# Mutating a helical minibinder against a Chloroflexota ribosomal-protein-alanine N-acetyltransferase

The surface covered by the binder ran from a short helix and its flanking loops, across several strands, to a loop rich in arginine and tyrosine. It offered methionine and aromatic side chains to pack against, with charges of both signs scattered around them. It belonged to a ribosomal-protein-alanine N-acetyltransferase from Chloroflexota, and the binder was a 66-residue miniprotein that met it with two helices.

Target sequence: MALPLISPMVPDDLDAVMRLERQCFREPWSRRMYLSDLTNNELATYLVVRPGEGSVEGALPPILAYGGFWLMVDEAHIATIASHPDWRGCGLGLWLMLALLDRAMARGATVSTLEVRAGNRSARLLYEKLGYQVAGVRYRYYRDGEDGLILTTPPLDGPAMRERMTMVRAAVVEKLMRRFVIASST

Starting binder sequence: QRKEEAKKKLMKMILRRFKIELEDNRDAGKVLFNLIKYFKYFDGEELEEFLEKAEEIVEEVEEEKQ

Backbone model:
């Protein structure tokens, strides 16, 4: 079994994406929202994480994680990111974020931003590993009244950020190898 | 210029998503409030254009609900 694959999201993925979206978010996006971004939004990039080549059919869900960004001038705004609930904690979120940031830099992004629930400690720790820092607060941003934190990276093309991404990538690959390659000891 | 073209594309993207959110969401006030995060990308004239178009969309969506 190989490492999970990352590839562009396509409309055929939306049945699986929508099932995860409803599990992962209190205020899920609609199928129409995703379809609009996939077909009518040149500023959007969406990726999915799939089982690696040679995986046994049915052994893994068809989509392990997904996410995307909007290119806002020179800023890559992470619009959404989610991991399959049964596969959290094994590095899929970081793996996907690295791919999103690589794509964003290739498209001319110099910085990345996002909003996260103030109480979402696991997501905040993930973003902190990637160099995101709190830049502000959006008071009562979420429908239930929870504050949103605004997070931003230092310059993506700077040497500190390149070194950080290199180190994070190496650690994530090792973690994924243990989970998806070595642990499948058959 | 290149920056102005990028801002026009951004405005179009934001307004398209805003309309979908209004159509899909029962809390129109929250959807409107969330537009504030985009104000930093637009200057005075651009911001006025953005807000005018957003108001037109609100009117369109409310008429469609009748």
């Amino acid at each position: 079994m190989a490492l999970p694959l990352i590839s562009p999201m396509v409309p055929d993925d939306l049945d699986a994406v929508m099932r995860l979206e409803r599990q992962c978010f209190r205020e899920p996006w609609s199928r129409r929202m995703y379809l609009s971004d996939l077909t009518n939004n040149e500023l959007a990039t969406y990726l999915v994480v799939r089982p690696g080549e040679g995986s046994v059919e049915g052994a893994l869900p068809p989509i392990l994680a997904y996410g995307g960004f909007w290119l806002m001038v020179d800023e890559a705004h992470i619009a959404t990111i989610a991991s399959h609930p049964d596969w959290r904690g094994c590095g899929l979120g970081l793996w996907l974020m690295l791919a999103l940031l690589d794509r964003a830099m290739a498209r001319g992004a110099t910085v990345s931003t996002l909003e996260v629930r103030a109480g979402n400690r696991s997501a905040r720790l993930l973003y902190e590993k990637l160099g995101y820092q709190v830049a502000g607060v959006r008071y009562r941003y979420y429908r239930d009244g929870e504050d949103g934190l605004i997070l931003t990276t230092p310059p993506l093309d700077g040497p500190a950020m390149r070194e950080r991404m290199t180190m994070v990538r190496a650690a994530v690959v090792e973690k994924l190898m243990r989970r998806f390659v070595i642990a499948s000891s058959t | 210029q290149r920056k102005e073209e990028a801002k026009k594309k951004l405005m179009k993207m934001i307004l398209r998503r805003f309309k979908i959110e209004l159509e899909d969401n029962r809390d129109a006030g929250k959807v409107l409030f969330n537009l504030i995060k985009y104000f930093k990308y637009f200057d005075g004239e651009e911001l006025e254009e953005f807000l005018e178009k957003a108001e037109e969309i609100v009117e369109e969506v409310e008429e469609e609900k009748q």

Every structure here was predicted, and each verdict on binding was computed from those structures rather than measured.

At the start, the binder's first helix laid Leu10 and Met13 against a target patch that included Leu43, Trp70 and Met72, while its Arg17 paired with target Asp37. The second helix brought Tyr38 and Tyr41 to target Met72 and reached target Tyr141 with Lys37. Each design was made from the baseline, the best design up to that point, and compared with it. All mutations were in the binder.

## Design 1: E21K/D27E

E21K/D27E ranked lower than the starting design. Binder position 21 packed against target Met33 as either glutamate or lysine. In the binder's loop, Asp27 had grazed target Arg143, whereas Glu27 found no lasting partner, and binder Lys30 lost its hydrogen bond to the backbone of target Arg140. A looser hold on that target loop may have mattered, but so may the charge reversal at 21.

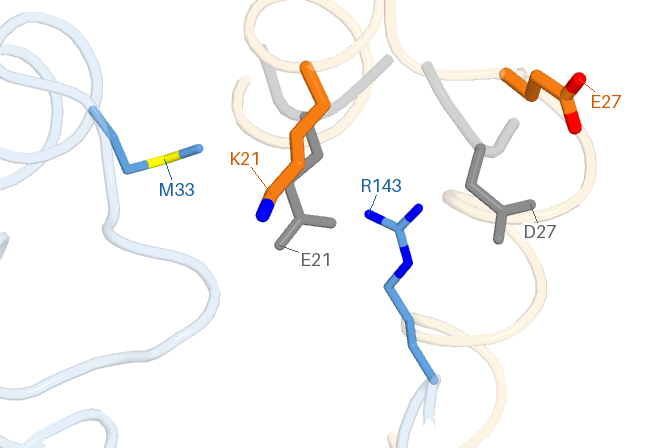
E21K/D27E near target Met33 and Arg143, with old side chains in gray, new ones in orange and target residues in blue. Only one of the repeated predictions is pictured each time, with dashes for its possible hydrogen bonds; the text follows the consensus of the predictions, so the two can differ.

## Design 2: I36E

I36E made a better predicted binder. Ile36, on the second helix, had no consistent contact with the target, and the glutamate just reached target Arg138. An acid near an arginine plausibly offered some attraction, although so faint a contact was thin evidence. This design became the baseline.

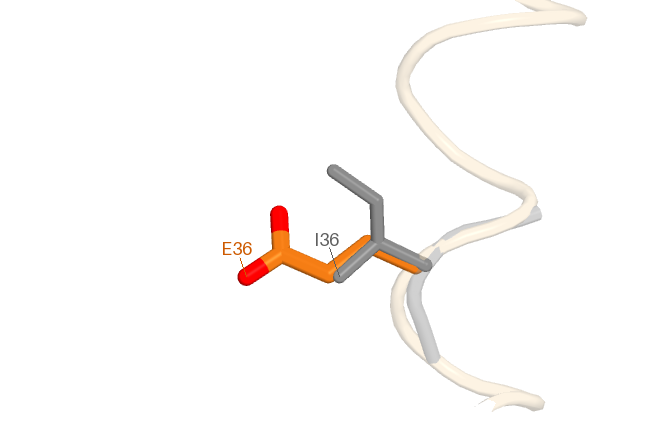
Close-up of I36E, with no target residue near enough to be drawn.

## Design 3: M13R/E23L

With M13R/E23L, the binder was less likely to bind, by the model. Arg13 kept the methionine's packing against target Asn41, Leu43 and Trp70 and added a salt bridge to target Glu42, but binder Lys9 lost its own bridge and packing there. The new ion pair thus only replaced an old one. Further along the first helix, Leu23 gave up the glutamate's salt bridge to target Arg32, against which binder Ile20 now packed.

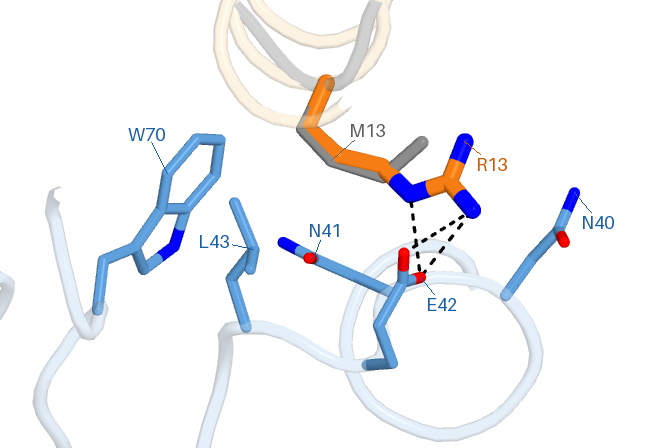
M13R beside target Asn40, Asn41, Glu42, Leu43 and Trp70.

## Design 4: E23Q

E23Q alone ranked below the baseline. Glutamine has nearly the shape of glutamate without the charge, and the salt bridge to target Arg32 dwindled to a glancing contact. Binder Ile20 again packed against that arginine. The lost ion pair was the most visible difference, though one substitution could not establish it as the cause.

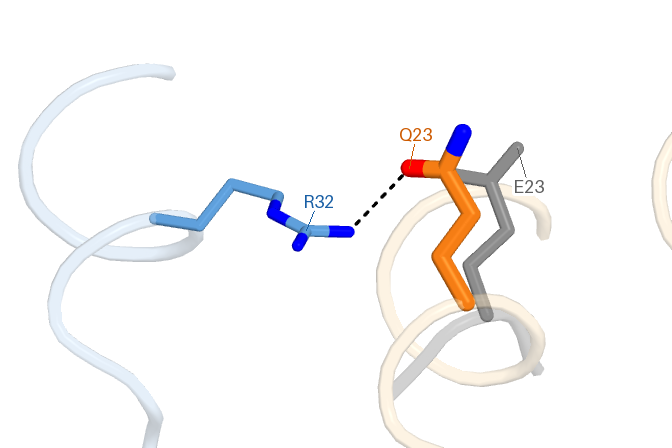
E23Q and target Arg32.

## Design 5: K30W/N34F

K30W/N34F was a much poorer predicted binder. Binder Lys30 had lain lightly along target Tyr141 to Arg143, and Asn34 had packed against target Tyr141. Their aromatic replacements sat elsewhere, Trp30 against target Trp29 and Phe34 against target Trp70, Met72 and His77.

Binder Phe33 picked up contacts too, but the rest of the second helix paid for them. Lys37 lost its hydrogen bond to target Tyr141, Lys40 its salt bridge to target Glu75, and Tyr41 its packing against target Met72. The added bulk seemed to have pushed the helix out of its seat.

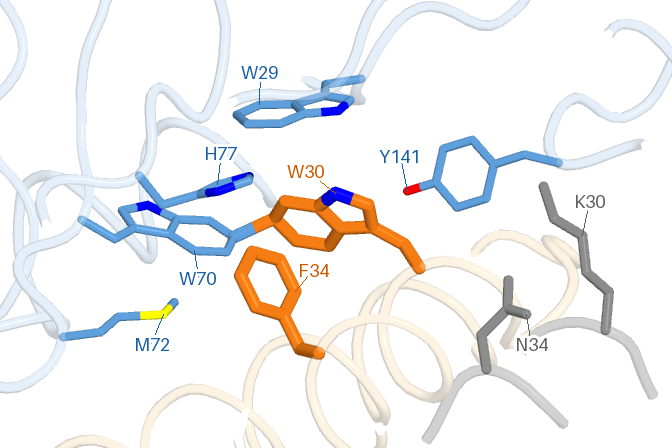
K30W/N34F with target Trp29, Trp70, Met72, His77 and Tyr141, the old binder laid onto the new pose.

## Design 6: E23L

E23L by itself ranked about level with the baseline. The salt bridge to target Arg32 gave way to a hydrogen bond from the binder's backbone, and binder Ile20 packed against the arginine. The bridge was therefore dispensable, and its loss could not fully explain the result for E23Q. This also pointed to M13R as the likelier liability in design 3. The baseline kept Glu23.

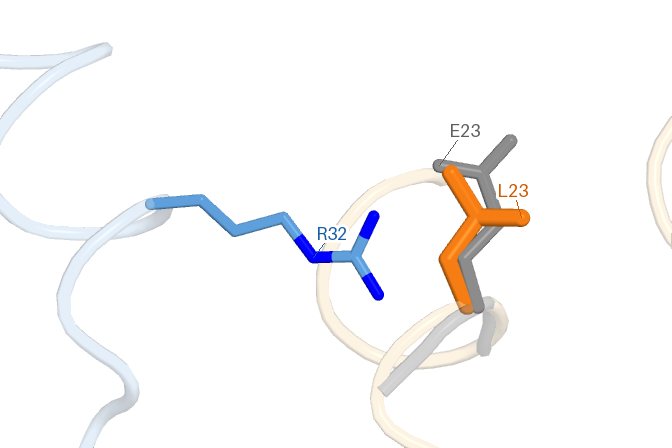
E23L and target Arg32.

## Design 7: Y41Q

Y41Q left the binder less likely to bind, by the model. Binder Tyr41 had packed against target Met72 and Glu75 while hydrogen bonding to the glutamate. Glutamine only skimmed these residues and target Val73. Elsewhere, binder Lys30 came close to the like charge of target Arg143. Tyrosine probably suited this spot because it combines a broad ring for packing with a hydroxyl at the tip.

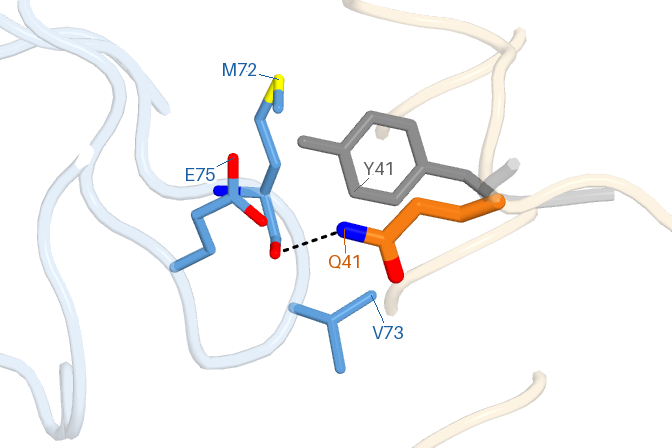
Y41Q beside target Met72, Val73 and Glu75.

## Design 8: M13K/Y41Q

M13K/Y41Q ranked far lower than the baseline. Gln41 again made only marginal contact with the target. Lys13 retained the methionine's packing, hydrogen bonded to the backbone of target Asn40 and formed a salt bridge with target Glu42, while binder Lys9 lost its hold on that glutamate.

The drop exceeded that of Y41Q alone, suggesting a further cost from M13K. As with arginine, a positive charge at 13 may have been ill suited to lying against target Leu43 and Trp70.

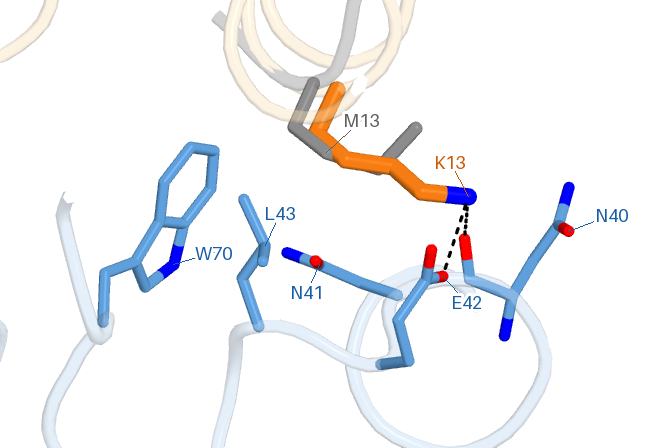
M13K among target Asn40, Asn41, Glu42, Leu43 and Trp70.

## Design 9: E21I/E23Q

E21I/E23Q gave a poorer predicted binder. Ile21 packed against target Met33 just as the glutamate had, and Gln23 again kept only a faint contact with target Arg32. The result resembled that of E23Q alone, with no sign that a hydrophobic residue at 21 compensated.

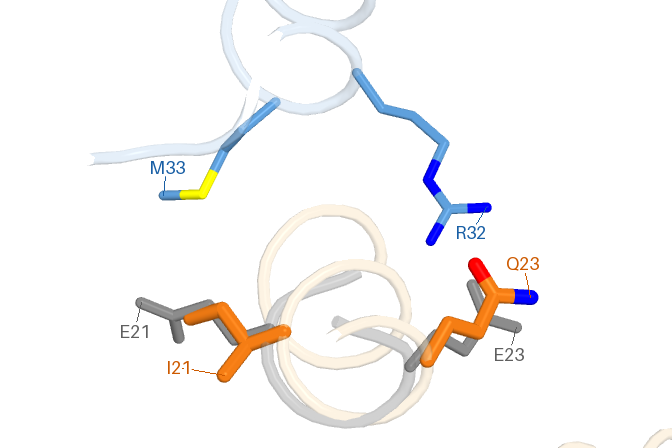
E21I/E23Q with target Arg32 and Met33.

## Design 10: D24N/N34W

By the model, D24N/N34W was far less likely to bind. In the baseline, binder Asp24 hydrogen bonded to target Ser30, and binder Asn34 packed against target Tyr141. The variant could not be placed reliably on the target, so it had no new contacts to interpret. Crowding by tryptophan at 34 would fit design 5, but the charge removed at 24 could also have contributed.

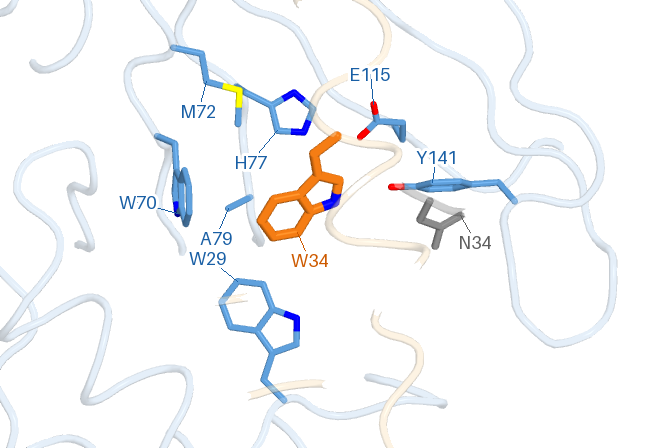
N34W laid onto the earlier design's pose, with target Trp29, Trp70, Met72, His77, Ala79, Glu115 and Tyr141.

## Design 11: K37L/Y38I

The K37L/Y38I design ranked lower. In this baseline, binder Lys37 formed a salt bridge with target Glu115, packed against target Arg138 and Tyr141, and hydrogen bonded to the tyrosine. Leucine, shorter and nonpolar, packed against target Met72 instead. Binder Tyr38 had rested on that methionine, but Ile38 made no dependable contact, and binder Tyr41 lost its packing against target Glu75. Both replacements shortened the helix's reach, and either could have been responsible.

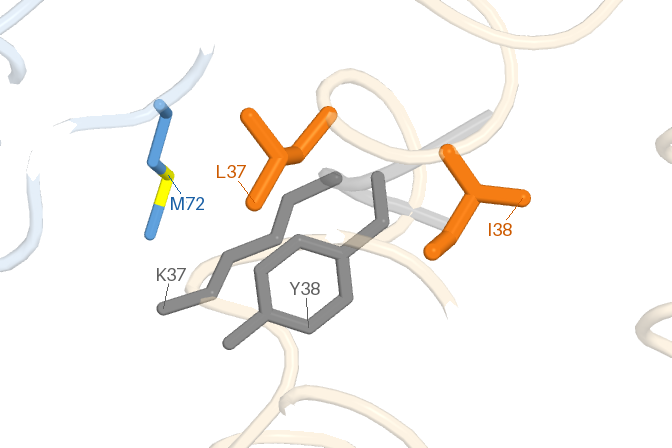
K37L/Y38I with target Met72, the old binder laid onto the new pose.

## Design 12: R17M/D24E

R17M/D24E was a far poorer predicted binder, and its position on the target was too uncertain to read. Binder Arg17 had packed against target Trp29, Met33 and Trp70 and formed a salt bridge with target Asp37. Methionine could mimic the arginine's hydrocarbon stem but not its charged head, a plausible source of the damage. However, Asp24, the binder's link to target Ser30, had been lengthened at the same time.

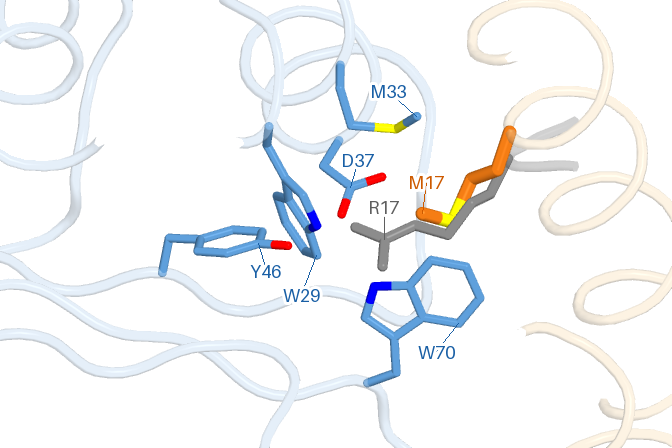
R17M among target Trp29, Met33, Asp37, Tyr46 and Trp70.

## Design 13: M13Q/D24E

M13Q/D24E ranked higher than the baseline. Gln13 preserved the packing against target Asn41, Leu43 and Trp70 and added a hydrogen bond to the backbone of target Asn40. Lysine had made that bond too, so glutamine's advantage may have lain in making it without a charge. Glu24 kept the hydrogen bond to target Ser30, and binder Ile20 gained packing against target Arg32.

Neither mutation could be credited alone, but the tolerance of Glu24 here cast suspicion on R17M in design 12. Both were carried into the new baseline.

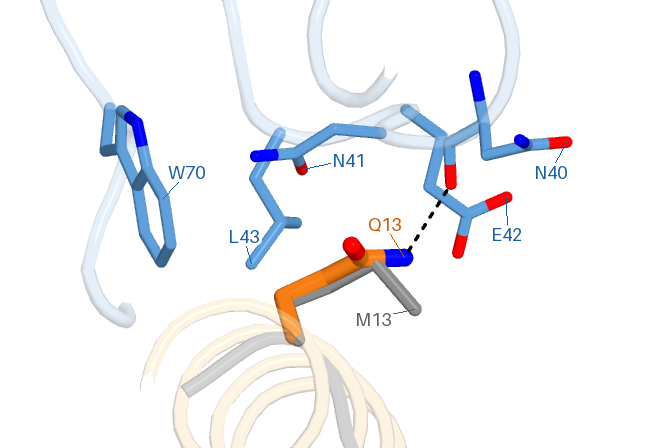
M13Q beside target Asn40, Asn41, Glu42, Leu43 and Trp70.

## Design 14: R16E/N34F

R16E/N34F ranked far below the new baseline. Binder Arg16 had packed against target Asn40 and hydrogen bonded to its backbone, whereas glutamate, which lacks arginine's donor groups, merely brushed target Ser36. Phe34 lost the asparagine's contact with target Tyr141 and settled on nothing else. Each helix had given up a contact, and the cost could not be divided between them.

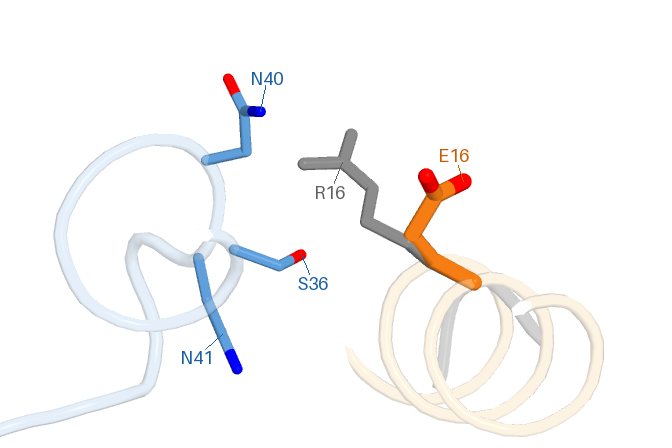
R16E near target Ser36, Asn40 and Asn41.

## Design 15: I14A/F33R

I14A/F33R made the binder more likely to bind, by the model. Binder position 14 stayed at the fringe of target Trp70 with either side chain. Binder Phe33 had lacked a stable partner, but Arg33 packed against target Tyr141 and hydrogen bonded to the backbone of target Tyr139 and Arg140. Arginine's long reach and hydrogen bond donors suit exposed backbone carbonyls, even in a positively charged loop.

Salt bridges also formed from binder Asp27 to target Arg143 and from binder Glu36 to target Arg138, while binder Lys37 lost its bonds to target Glu115 and Tyr141. The contacts suggested a firmer grip on the loop, though F33R was never tested without I14A. The pair joined the baseline.

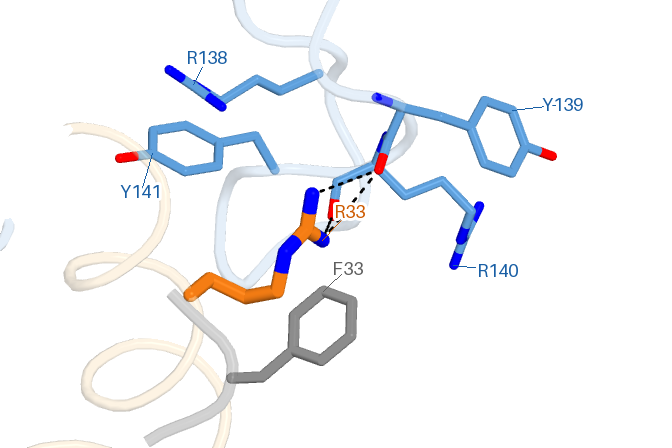
F33R alongside target Arg138, Tyr139, Arg140 and Tyr141.

## Design 16: K37P/Y41Q

K37P/Y41Q produced a much poorer predicted binder. Pro37 still packed against target His77, as the lysine now did, but proline lacks the backbone amide hydrogen that a helix needs and may have distorted this one. Gln41 packed only against target Met72, losing the tyrosine's contacts with target Val73 and Glu75. The first helix suffered as well: binder Lys9 lost its salt bridge to target Glu42, Gln13 its packing against target Trp70, and Arg17 its packing against target Met33.

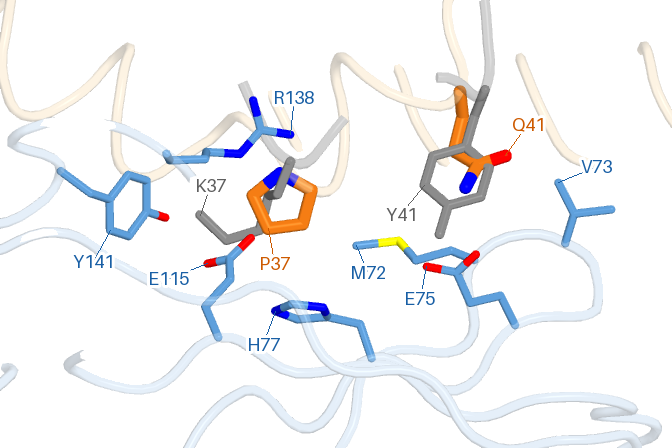
K37P/Y41Q with target Met72, Val73, Glu75, His77, Glu115, Arg138 and Tyr141.

## Design 17: K9L/N34F

The binder ranked lower with K9L/N34F. Leu9 gave up the salt bridge to target Glu42 but packed against both Glu42 and Leu43. Phe34 packed against target Tyr141, which the asparagine only grazed in this baseline. Meanwhile the binder's loop loosened, as Arg26 lost its contacts with target Pro28 and Met33, and Asp27 its packing against target Arg143.

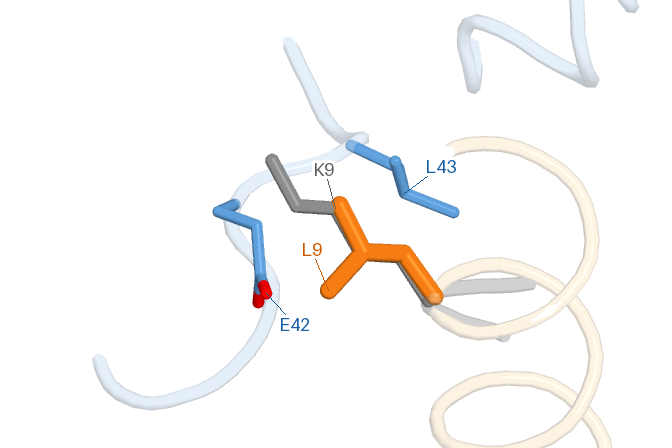
K9L beside target Glu42 and Leu43.

## Design 18: K9L

K9L alone was about as likely to bind as the baseline, by the model. Leucine again traded the salt bridge to target Glu42 for packing against target Leu43, apparently an even exchange. That implicated N34F in the previous design's decline, despite its closer contact with target Tyr141. The baseline kept Lys9.

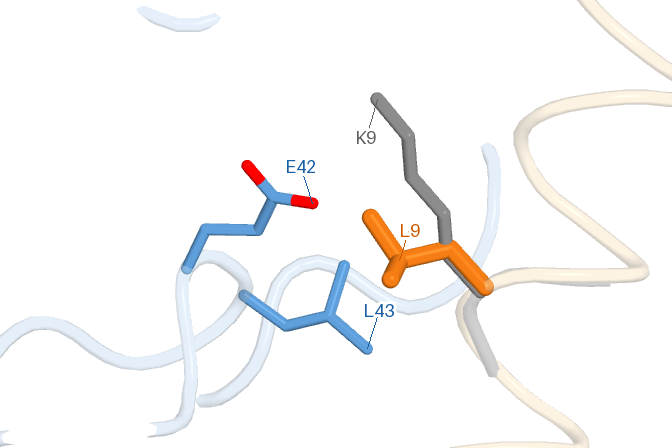
The single mutation K9L with target Glu42 and Leu43.

## The final design

The best design overall was design 15, which carried M13Q/I14A/D24E/F33R/I36E. It was a far better predicted binder than the start, and its interface was modelled with confidence.

Final binder sequence: QRKEEAKKKLMKQALRRFKIELEENRDAGKVLRNLEKYFKYFDGEELEEFLEKAEEIVEEVEEEKQ

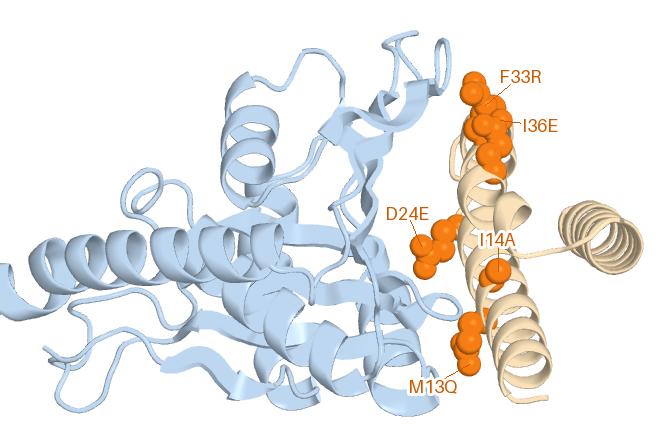
The whole final complex, with the target in pale blue, the binder in pale orange and side chains that differ from the start as orange spheres.

## What this target wants from a binder

On the first helix, the predictions favored arginine at 17, lying across target Trp29, Met33 and Trp70 and pairing with target Asp37. At 13 they favored a neutral side chain that could pack against target Leu43 and Trp70, with glutamine also reaching the backbone of target Asn40. Binder Leu10 and Ile20 supplied hydrophobic packing but were never varied, and an acid at 24 held target Ser30.

On the second helix, they favored tyrosines at 38 and 41 over target Met72, with Tyr41 and Lys40 engaging target Glu75, and lysine retained at 37. The target loop from Arg138 to Arg143 was best met by arginine at 33 for its backbone and acids at 27 and 36 for its arginines. Several of these preferences rested on paired mutations.

The predictions disfavored large aromatics at 34, a positive charge at 13, and glutamine at 23 or 41. Designs that replaced Arg16 or Arg17, or put proline at 37, also ranked much lower. The salt bridges at 9 and 23 mattered less, since leucine could stand in for either one with little predicted change.